# Side-chain recognition between a helical minibinder and a DUF2087 protein

The surface this binder covers, on a DUF2087 domain-containing protein from Micrococcales, combines helices rich in leucine and aromatic residues with neighboring loops and a scattering of charges. The binder is a 63-residue miniprotein with three helices.

Target sequence: MAPSDPGGLHWRRVLATLGNSHARTAYAQILLGAGLPELLPGVKEQQRSRALAALLASGLVEQRTPGGLVASETVFRELLAQQPRQPQTGPDRFLRLGRIVNYPANRAERRRLLERIAGEIAAPGEQLTEQQVNERLLDYADDVVLLRRYLVDFGLLQRTRSGSSYCLPPD

Starting binder sequence: MSRSRSRRERAIRIIILIDILLVLFEEGFDDDDIMYDFLEALAQGDEQLIEKARRIIRRVRRR

Backbone model:
Amino acid sequence: MAPSDPGGLHWRRVLATLGNSHARTAYAQILLGAGLPELLPGVKEQQRSRALAALLASGLVEQRTPGGLVASETVFRELLAQQPRQPQTGPDRFLRLGRIVNYPANRAERRRLLERIAGEIAAPGEQLTEQQVNERLLDYADDVVLLRRYLVDFGLLQRTRSGSSYCLPPD
Amino acid sequence: MSRSRSRRERAIRIIILIDILLVLFEEGFDDDDIMYDFLEALAQGDEQLIEKARRIIRRVRRR
């Protein structure tokens, strides 16, 4: 267990800061180029000061000159570096935002990934044309032909006798 | 010009990703994997990741 770093960034602290509507609005204004005199017009000074202090403390915003505010260009990269991704189990190891980054070499792991994809692209009893299958598989991979072949080869998608359509295998 | 449009586009992407992330967090989808994917999108400024993030929110809301 790593010791806590009281000066370090943590994504939950960043989210907590951005959960406050004044802080979130001020951050958006700063991203769009607002300086200190332009922040949160019509908000009481104490609330404005509190929002800015939270943004500075979170690392989302830096003050490079008197009155000059900039959104940190590195805060998200720094958060990634301080909070290494925990080892994942199951098919999610091979997905980023729902797209396959690599196919597992292990056959059982590959099957689990492919099973998840098959269940997401087709309902039980649904028949799909090859074009419909390809269109749905584009959400997961650039090489849809390869992915479709894996699904068929693993018995997770069946090509009909005529070869004109596809469906999930019967239970 | 091109530089001003680029900065504004980056700012809009960050705001959109943050809004999506807050919605997911309010819906109880605060998985560390989702957070890391959004942090990578924010750090890299990848335009494709914004569309992927919108797809995730549509899937979550459809349930």

At the outset, the binder's first helix lies against target L15, L18, Y27 and L31. Its second covers target W11, F76, L80 and the loop around R85, and its third reaches target L97 and D139.

Every structure and effect described here is computed, and none has experimental confirmation. Each candidate alters the binder that is the running best at that point.

## 1. Position 43

For A to E at position 43, the predicted binding verdict is neutral. The alanine contacts target F76 and R77, with a backbone hydrogen bond to the latter. Glutamate forms a salt bridge with R77 but gives up that bond and the F76 contact, an apparently even trade. The starting design remains the running best.

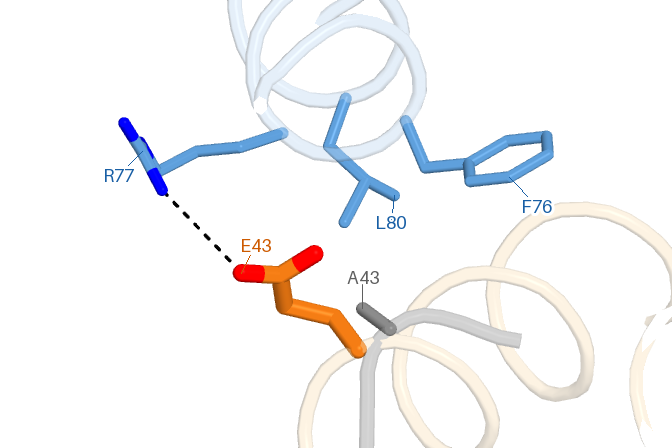
A to E at binder position 43 beside target F76, R77 and L80, with the old side chain gray, the new one orange and target residues blue. In every panel, a dashed line is a polar contact in that particular model; the text follows the consensus of the predictions, so the two can differ.

## 2. Position 15

Against the target, the candidate with M in place of I at position 15 is predicted to outperform the running best. Isoleucine touches target A28 and L31; methionine keeps both and adds R24 and Y27. Its longer, flexible chain probably follows this helical surface more closely. Binder D19 also gains a salt bridge with target R24. This candidate becomes the running best.

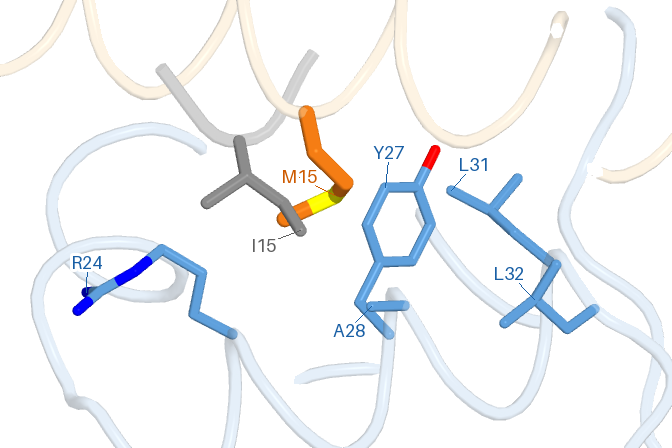
I to M at binder position 15, with target R24, Y27, A28, L31 and L32.

## 3. Position 33

D to N at position 33 is expected to leave affinity intact. Aspartate pairs with target R85 and hydrogen-bonds to Q88, but lies near the like charge of D92. Asparagine removes both attraction and repulsion and bonds to the backbone of target Q86. These effects may cancel, and D33 stays.

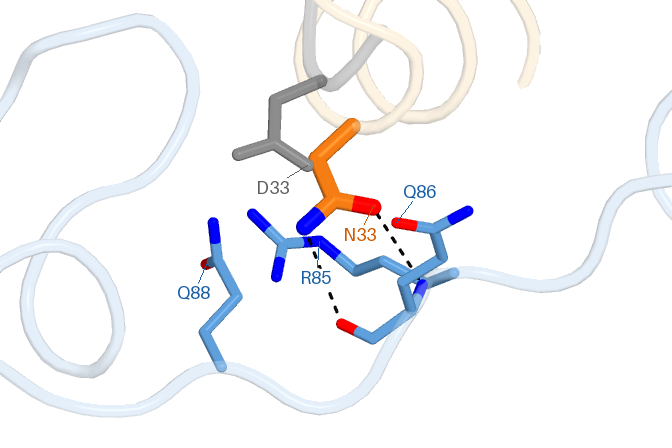
D to N at binder position 33, with target R85, Q86 and Q88.

## 4. Positions 18, 21 and 35

For I to N at position 18, L to Q at position 21 and M to D at position 35 together, the predicted verdict is strongly unfavorable. The original side chains cover target L18, Y27, L15 and W11, and the candidate cannot be placed reliably on the target. Polar groups probably suit this oily patch poorly, though no single substitution can be blamed. None is kept.

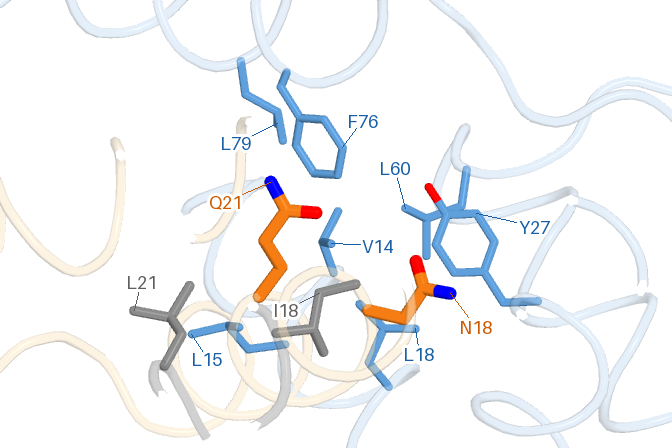
I to N at binder position 18 and L to Q at position 21, overlaid on the earlier pose near target L15, L18 and Y27.

## 5. Position 56

The candidate with I to F at position 56 is predicted to perform better than the running best. Isoleucine meets target L97, while phenylalanine extends the contact to G98. A broad ring plausibly fits the backbone that glycine leaves exposed. Binder R55 also gains a salt bridge with target D139. This candidate is the new running best.

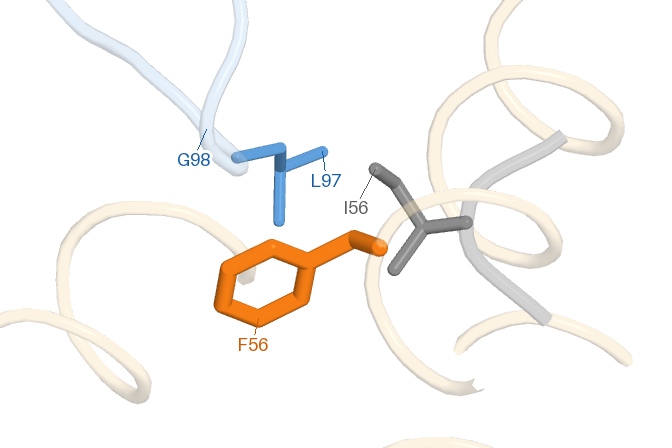
I to F at binder position 56, with target L97 and G98.

## 6. Position 58

R to K at position 58 is expected to leave affinity about the same. Arginine only grazes target D139, and lysine finds no lasting partner. With the charge conserved and little contact at stake, the position seems peripheral. R58 stays.

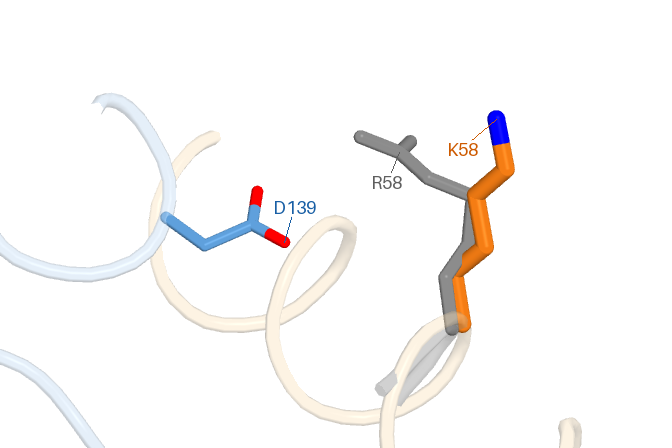
R to K at binder position 58, with target D139.

## 7. Position 33

For D to N at position 33, now alongside F56, the predicted verdict is neutral. The salt bridge to target R85 and the repulsion from D92 again give way to a hydrogen bond with the Q86 backbone. The loop appears to accept either an acid or an amide, and the running best is unchanged.

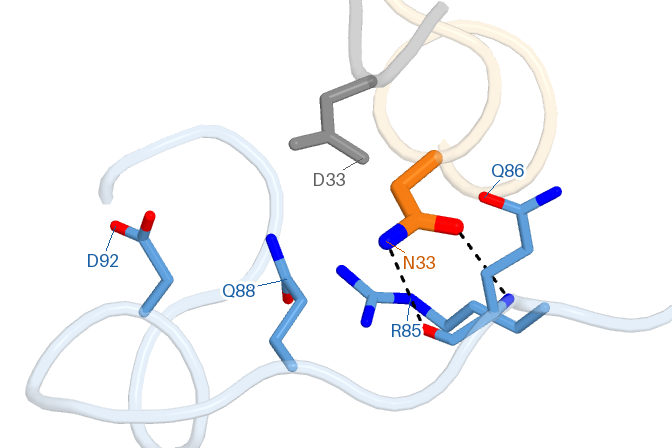
D to N at binder position 33, with target R85, Q86, Q88 and D92.

## 8. Position 59

The candidate with R to G at position 59 is predicted to perform worse than the running best. Arginine hydrogen-bonds to the backbone of target G98 and D139 and rests against Y140. Glycine holds no steady contact, and binder R62 loses its salt bridge to target D139. The missing side chain is the likely cost, although glycine may also loosen the helix. R59 stays.

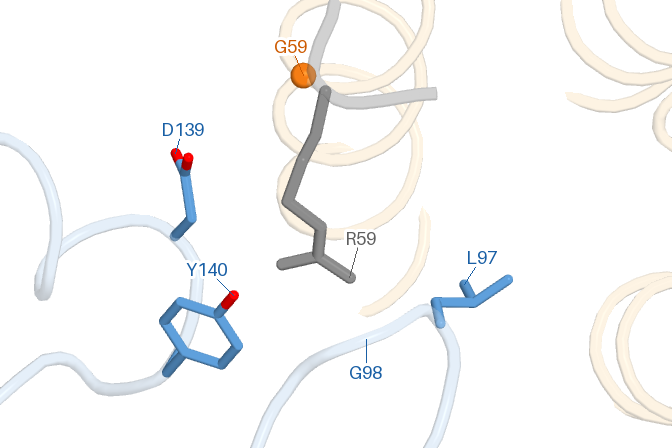
R to G at binder position 59, with target L97, G98, D139 and Y140.

## 9. Position 42

L to Y at position 42 is expected to preserve affinity. Both side chains lie against target F76, so the larger ring brings no new partner. Binder I14 gains contacts while binder D19 and L22 lose some, which suggests a rearrangement without net benefit. L42 is retained.

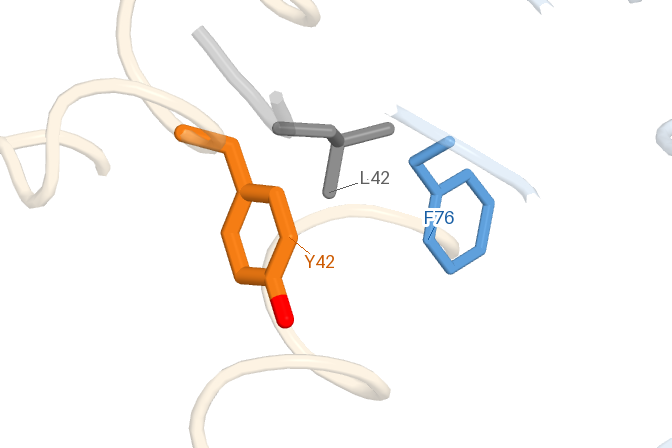
L to Y at binder position 42, with target F76.

## 10. Positions 19, 25 and 36

For D to E at position 19, F to L at position 25 and Y to H at position 36 together, the predicted verdict is neutral. Glutamate preserves the salt bridge to target R24. Leucine settles against target L15, where phenylalanine only brushed R12. Histidine keeps tyrosine's hydrogen bond to the target Q83 backbone and most of its neighbors. Similar chemistry seems to do similar work, and the set is not adopted.

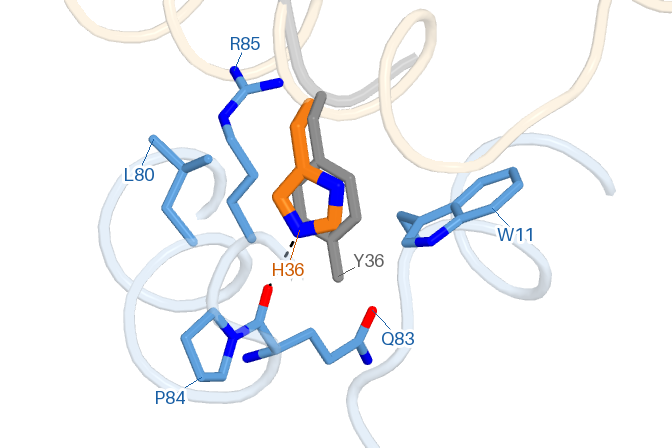
Y to H at binder position 36, with target W11, L80, Q83, P84 and R85.

## 11. Position 10

The candidate with R to F at position 10 is predicted to fall below the running best. Arginine skims target L31, S72 and E73, whereas phenylalanine sits against L31. That apparently suitable contact does not explain the decline. Distant losses may matter, including binder F56's contact with target G98 and binder R59's bond to target D139. R10 stays.

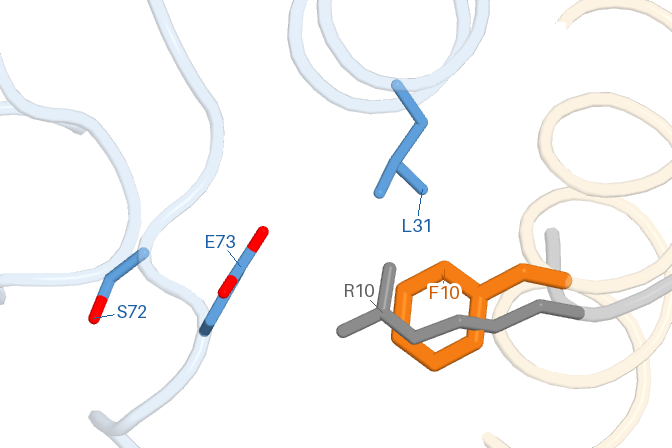
R to F at binder position 10, with target L31, S72 and E73.

## 12. Position 59

R to D at position 59 is expected to lower affinity. Aspartate cannot donate arginine's hydrogen bonds to target G98 and D139, and makes no stable contact. Binder R55 also shifts its salt bridge from target D139 to D142. Charge reversal may contribute, but glycine's result suggests that losing arginine is enough. The substitution is dropped.

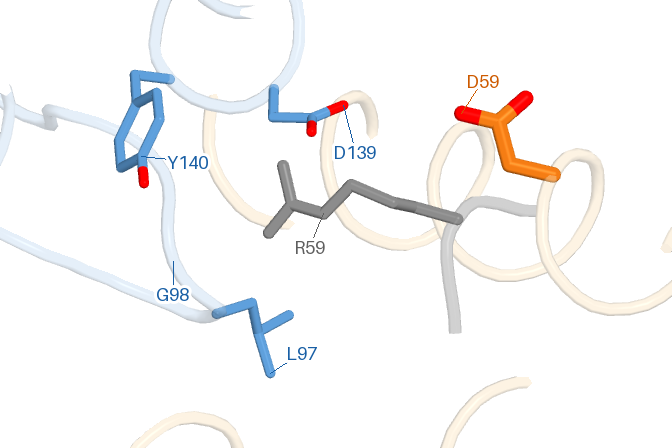
R to D at binder position 59, with target L97, G98, D139 and Y140.

## 13. Positions 32, 35 and 55

For D to R at position 32, M to L at position 35 and R to E at position 55 together, the predicted verdict is strongly unfavorable. Position 32 trades a salt bridge with target R12 for a hydrogen bond to Q83. Position 35 keeps target W11 but loses L15, and position 55 loses target L138 and its salt bridge to D139. The charge reversals are plausible causes, but their effects cannot be separated from the leucine's. None is carried forward.

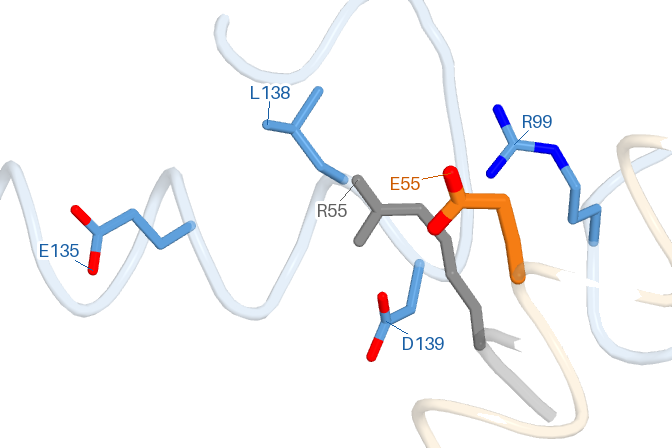
R to E at binder position 55, with target R99, E135, L138 and D139.

## 14. Position 59

The candidate with R to Y at position 59 is predicted to perform worse than the running best. Tyrosine is large and can donate a hydrogen bond, yet it maintains none of arginine's contacts with target G98, D139 and Y140. Bulk alone seems insufficient, and R59 remains.

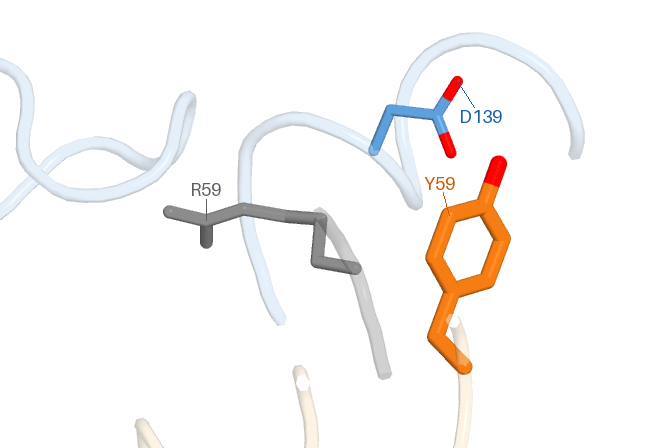
R to Y at binder position 59 near target D139, with the old binder overlaid on the new pose.

## 15. Position 59

R to A at position 59 is expected to reduce affinity. Alanine touches target D139 but lacks the hydrogen bonds to that residue and G98. Because alanine favors helices, the decline points to arginine's reach and polar tip more than to helix stability. The running best stands.

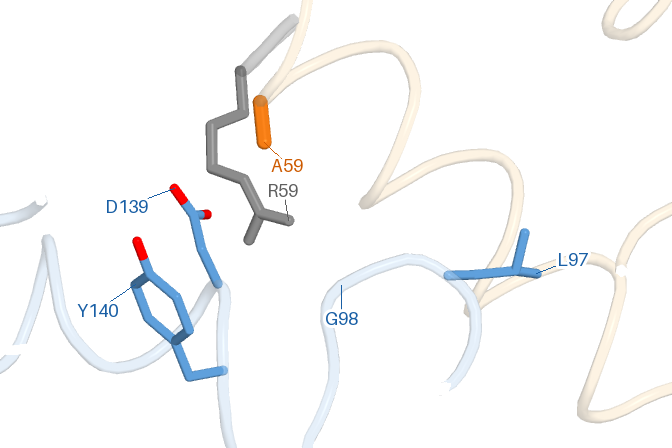
R to A at binder position 59, with target L97, G98, D139 and Y140.

## 16. Position 41

For A to V at position 41, the predicted verdict is strongly unfavorable. Alanine makes only glancing contact with target L97, and the valine candidate has no dependable binding arrangement. So faint a contact does not explain so large an effect. The branched side chain may crowd the interface or disturb the binder's fold. A41 stays.

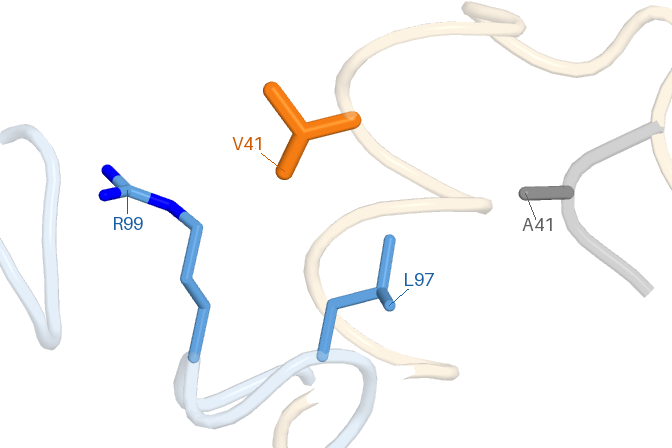
A to V at binder position 41, overlaid on the earlier pose near target L97 and R99.

## 17. Position 18

The candidate with I to D at position 18 is predicted to perform far worse than the running best. Isoleucine nestles against target L18 and Y27; with aspartate, the binder's placement becomes uncertain. Burying a charge there is probably costly. Together with candidate 4, which carries asparagine here, this suggests a need for a nonpolar side chain. I18 is retained.

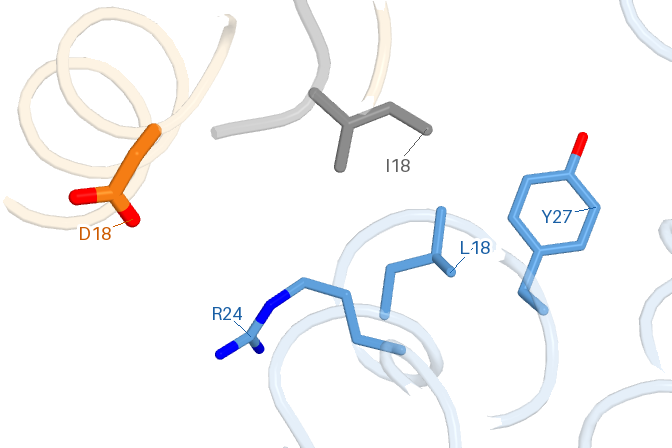
I to D at binder position 18, overlaid on the earlier pose near target L18, R24 and Y27.

## 18. Positions 40, 42 and 59

E to P at position 40, L to V at position 42 and R to T at position 59 are together expected to lower affinity sharply. No trustworthy complex emerges. At stake are E40's contacts with target L80, R85 and R96, L42's with target F76, and R59's with target G98 and D139. Proline may also break the second helix, though its share is unknown. All are discarded.

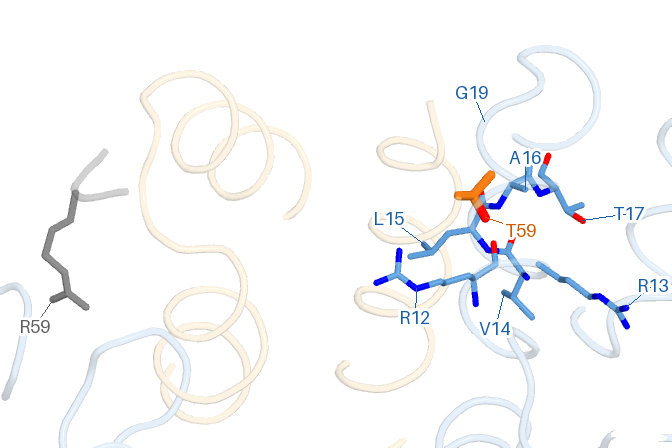
R to T at binder position 59, overlaid on the earlier pose, with target R12, R13, V14 and L15 among the residues drawn.

## 19. Positions 7, 43 and 52

For R to E at position 7, A to D at position 43 and K to I at position 52 together, the predicted verdict is favorable. Position 7 lets go of target L31 and L32, which binder R3 now engages. Aspartate gives up target F76 and forms a salt bridge with R77, much as glutamate does without benefit in candidate 1. Isoleucine extends lysine's contact with target R99 to R96 and L97, and removes a positive charge beside these arginines. That may help, but no substitution is tested alone. The set is carried forward.

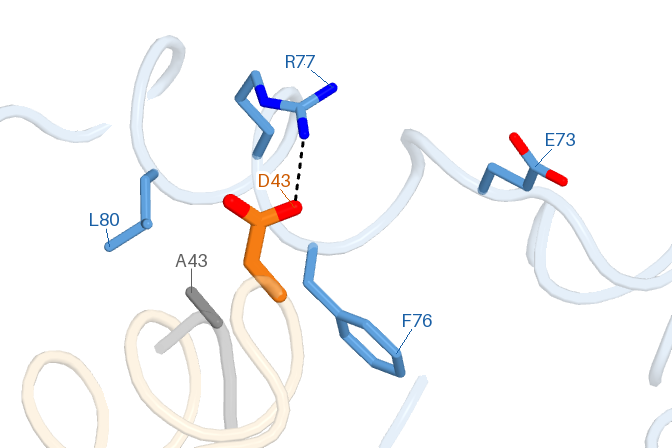
A to D at binder position 43, with target E73, F76, R77 and L80.

## The resulting design

Candidate 19 is the best design overall, with a confidently modelled interface and far better predicted binding than the start. It carries E7, M15, D43, I52 and F56.

Final binder sequence: MSRSRSERERAIRIMILIDILLVLFEEGFDDDDIMYDFLEALDQGDEQLIEIARRFIRRVRRR

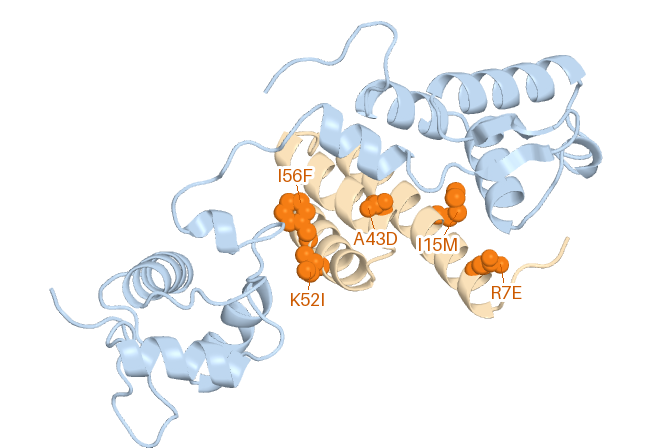
The final complex, with the target pale blue, the binder pale orange and side chains that differ from the start as orange spheres.

## What this target wants from a binder

The predictions favor a nonpolar center. Binder I18 covers target L18 and Y27, flexible M15 spans target R24 to L31, and binder L21, L22, M35, L39 and L42 complete the cover over target L15, W11 and F76. At the loop around target L97, they favor an aromatic ring at binder position 56 and, less certainly, isoleucine at 52.

Around this center, binder acids at 19, 33, 37 and 43 meet target R24, R85 and R77, although a salt bridge alone promises no gain and position 33 accepts an amide. Arginine is preferred at binder position 59, near target D139, over every replacement tried, even though its hydrogen bonds are absent from the final model.

The predictions argue against aspartate at binder position 18, valine at 41 and phenylalanine at 10. On evidence from combined substitutions only, they also discourage polar residues at 21 and 35, charge reversals at 32 and 55, and proline within the second helix.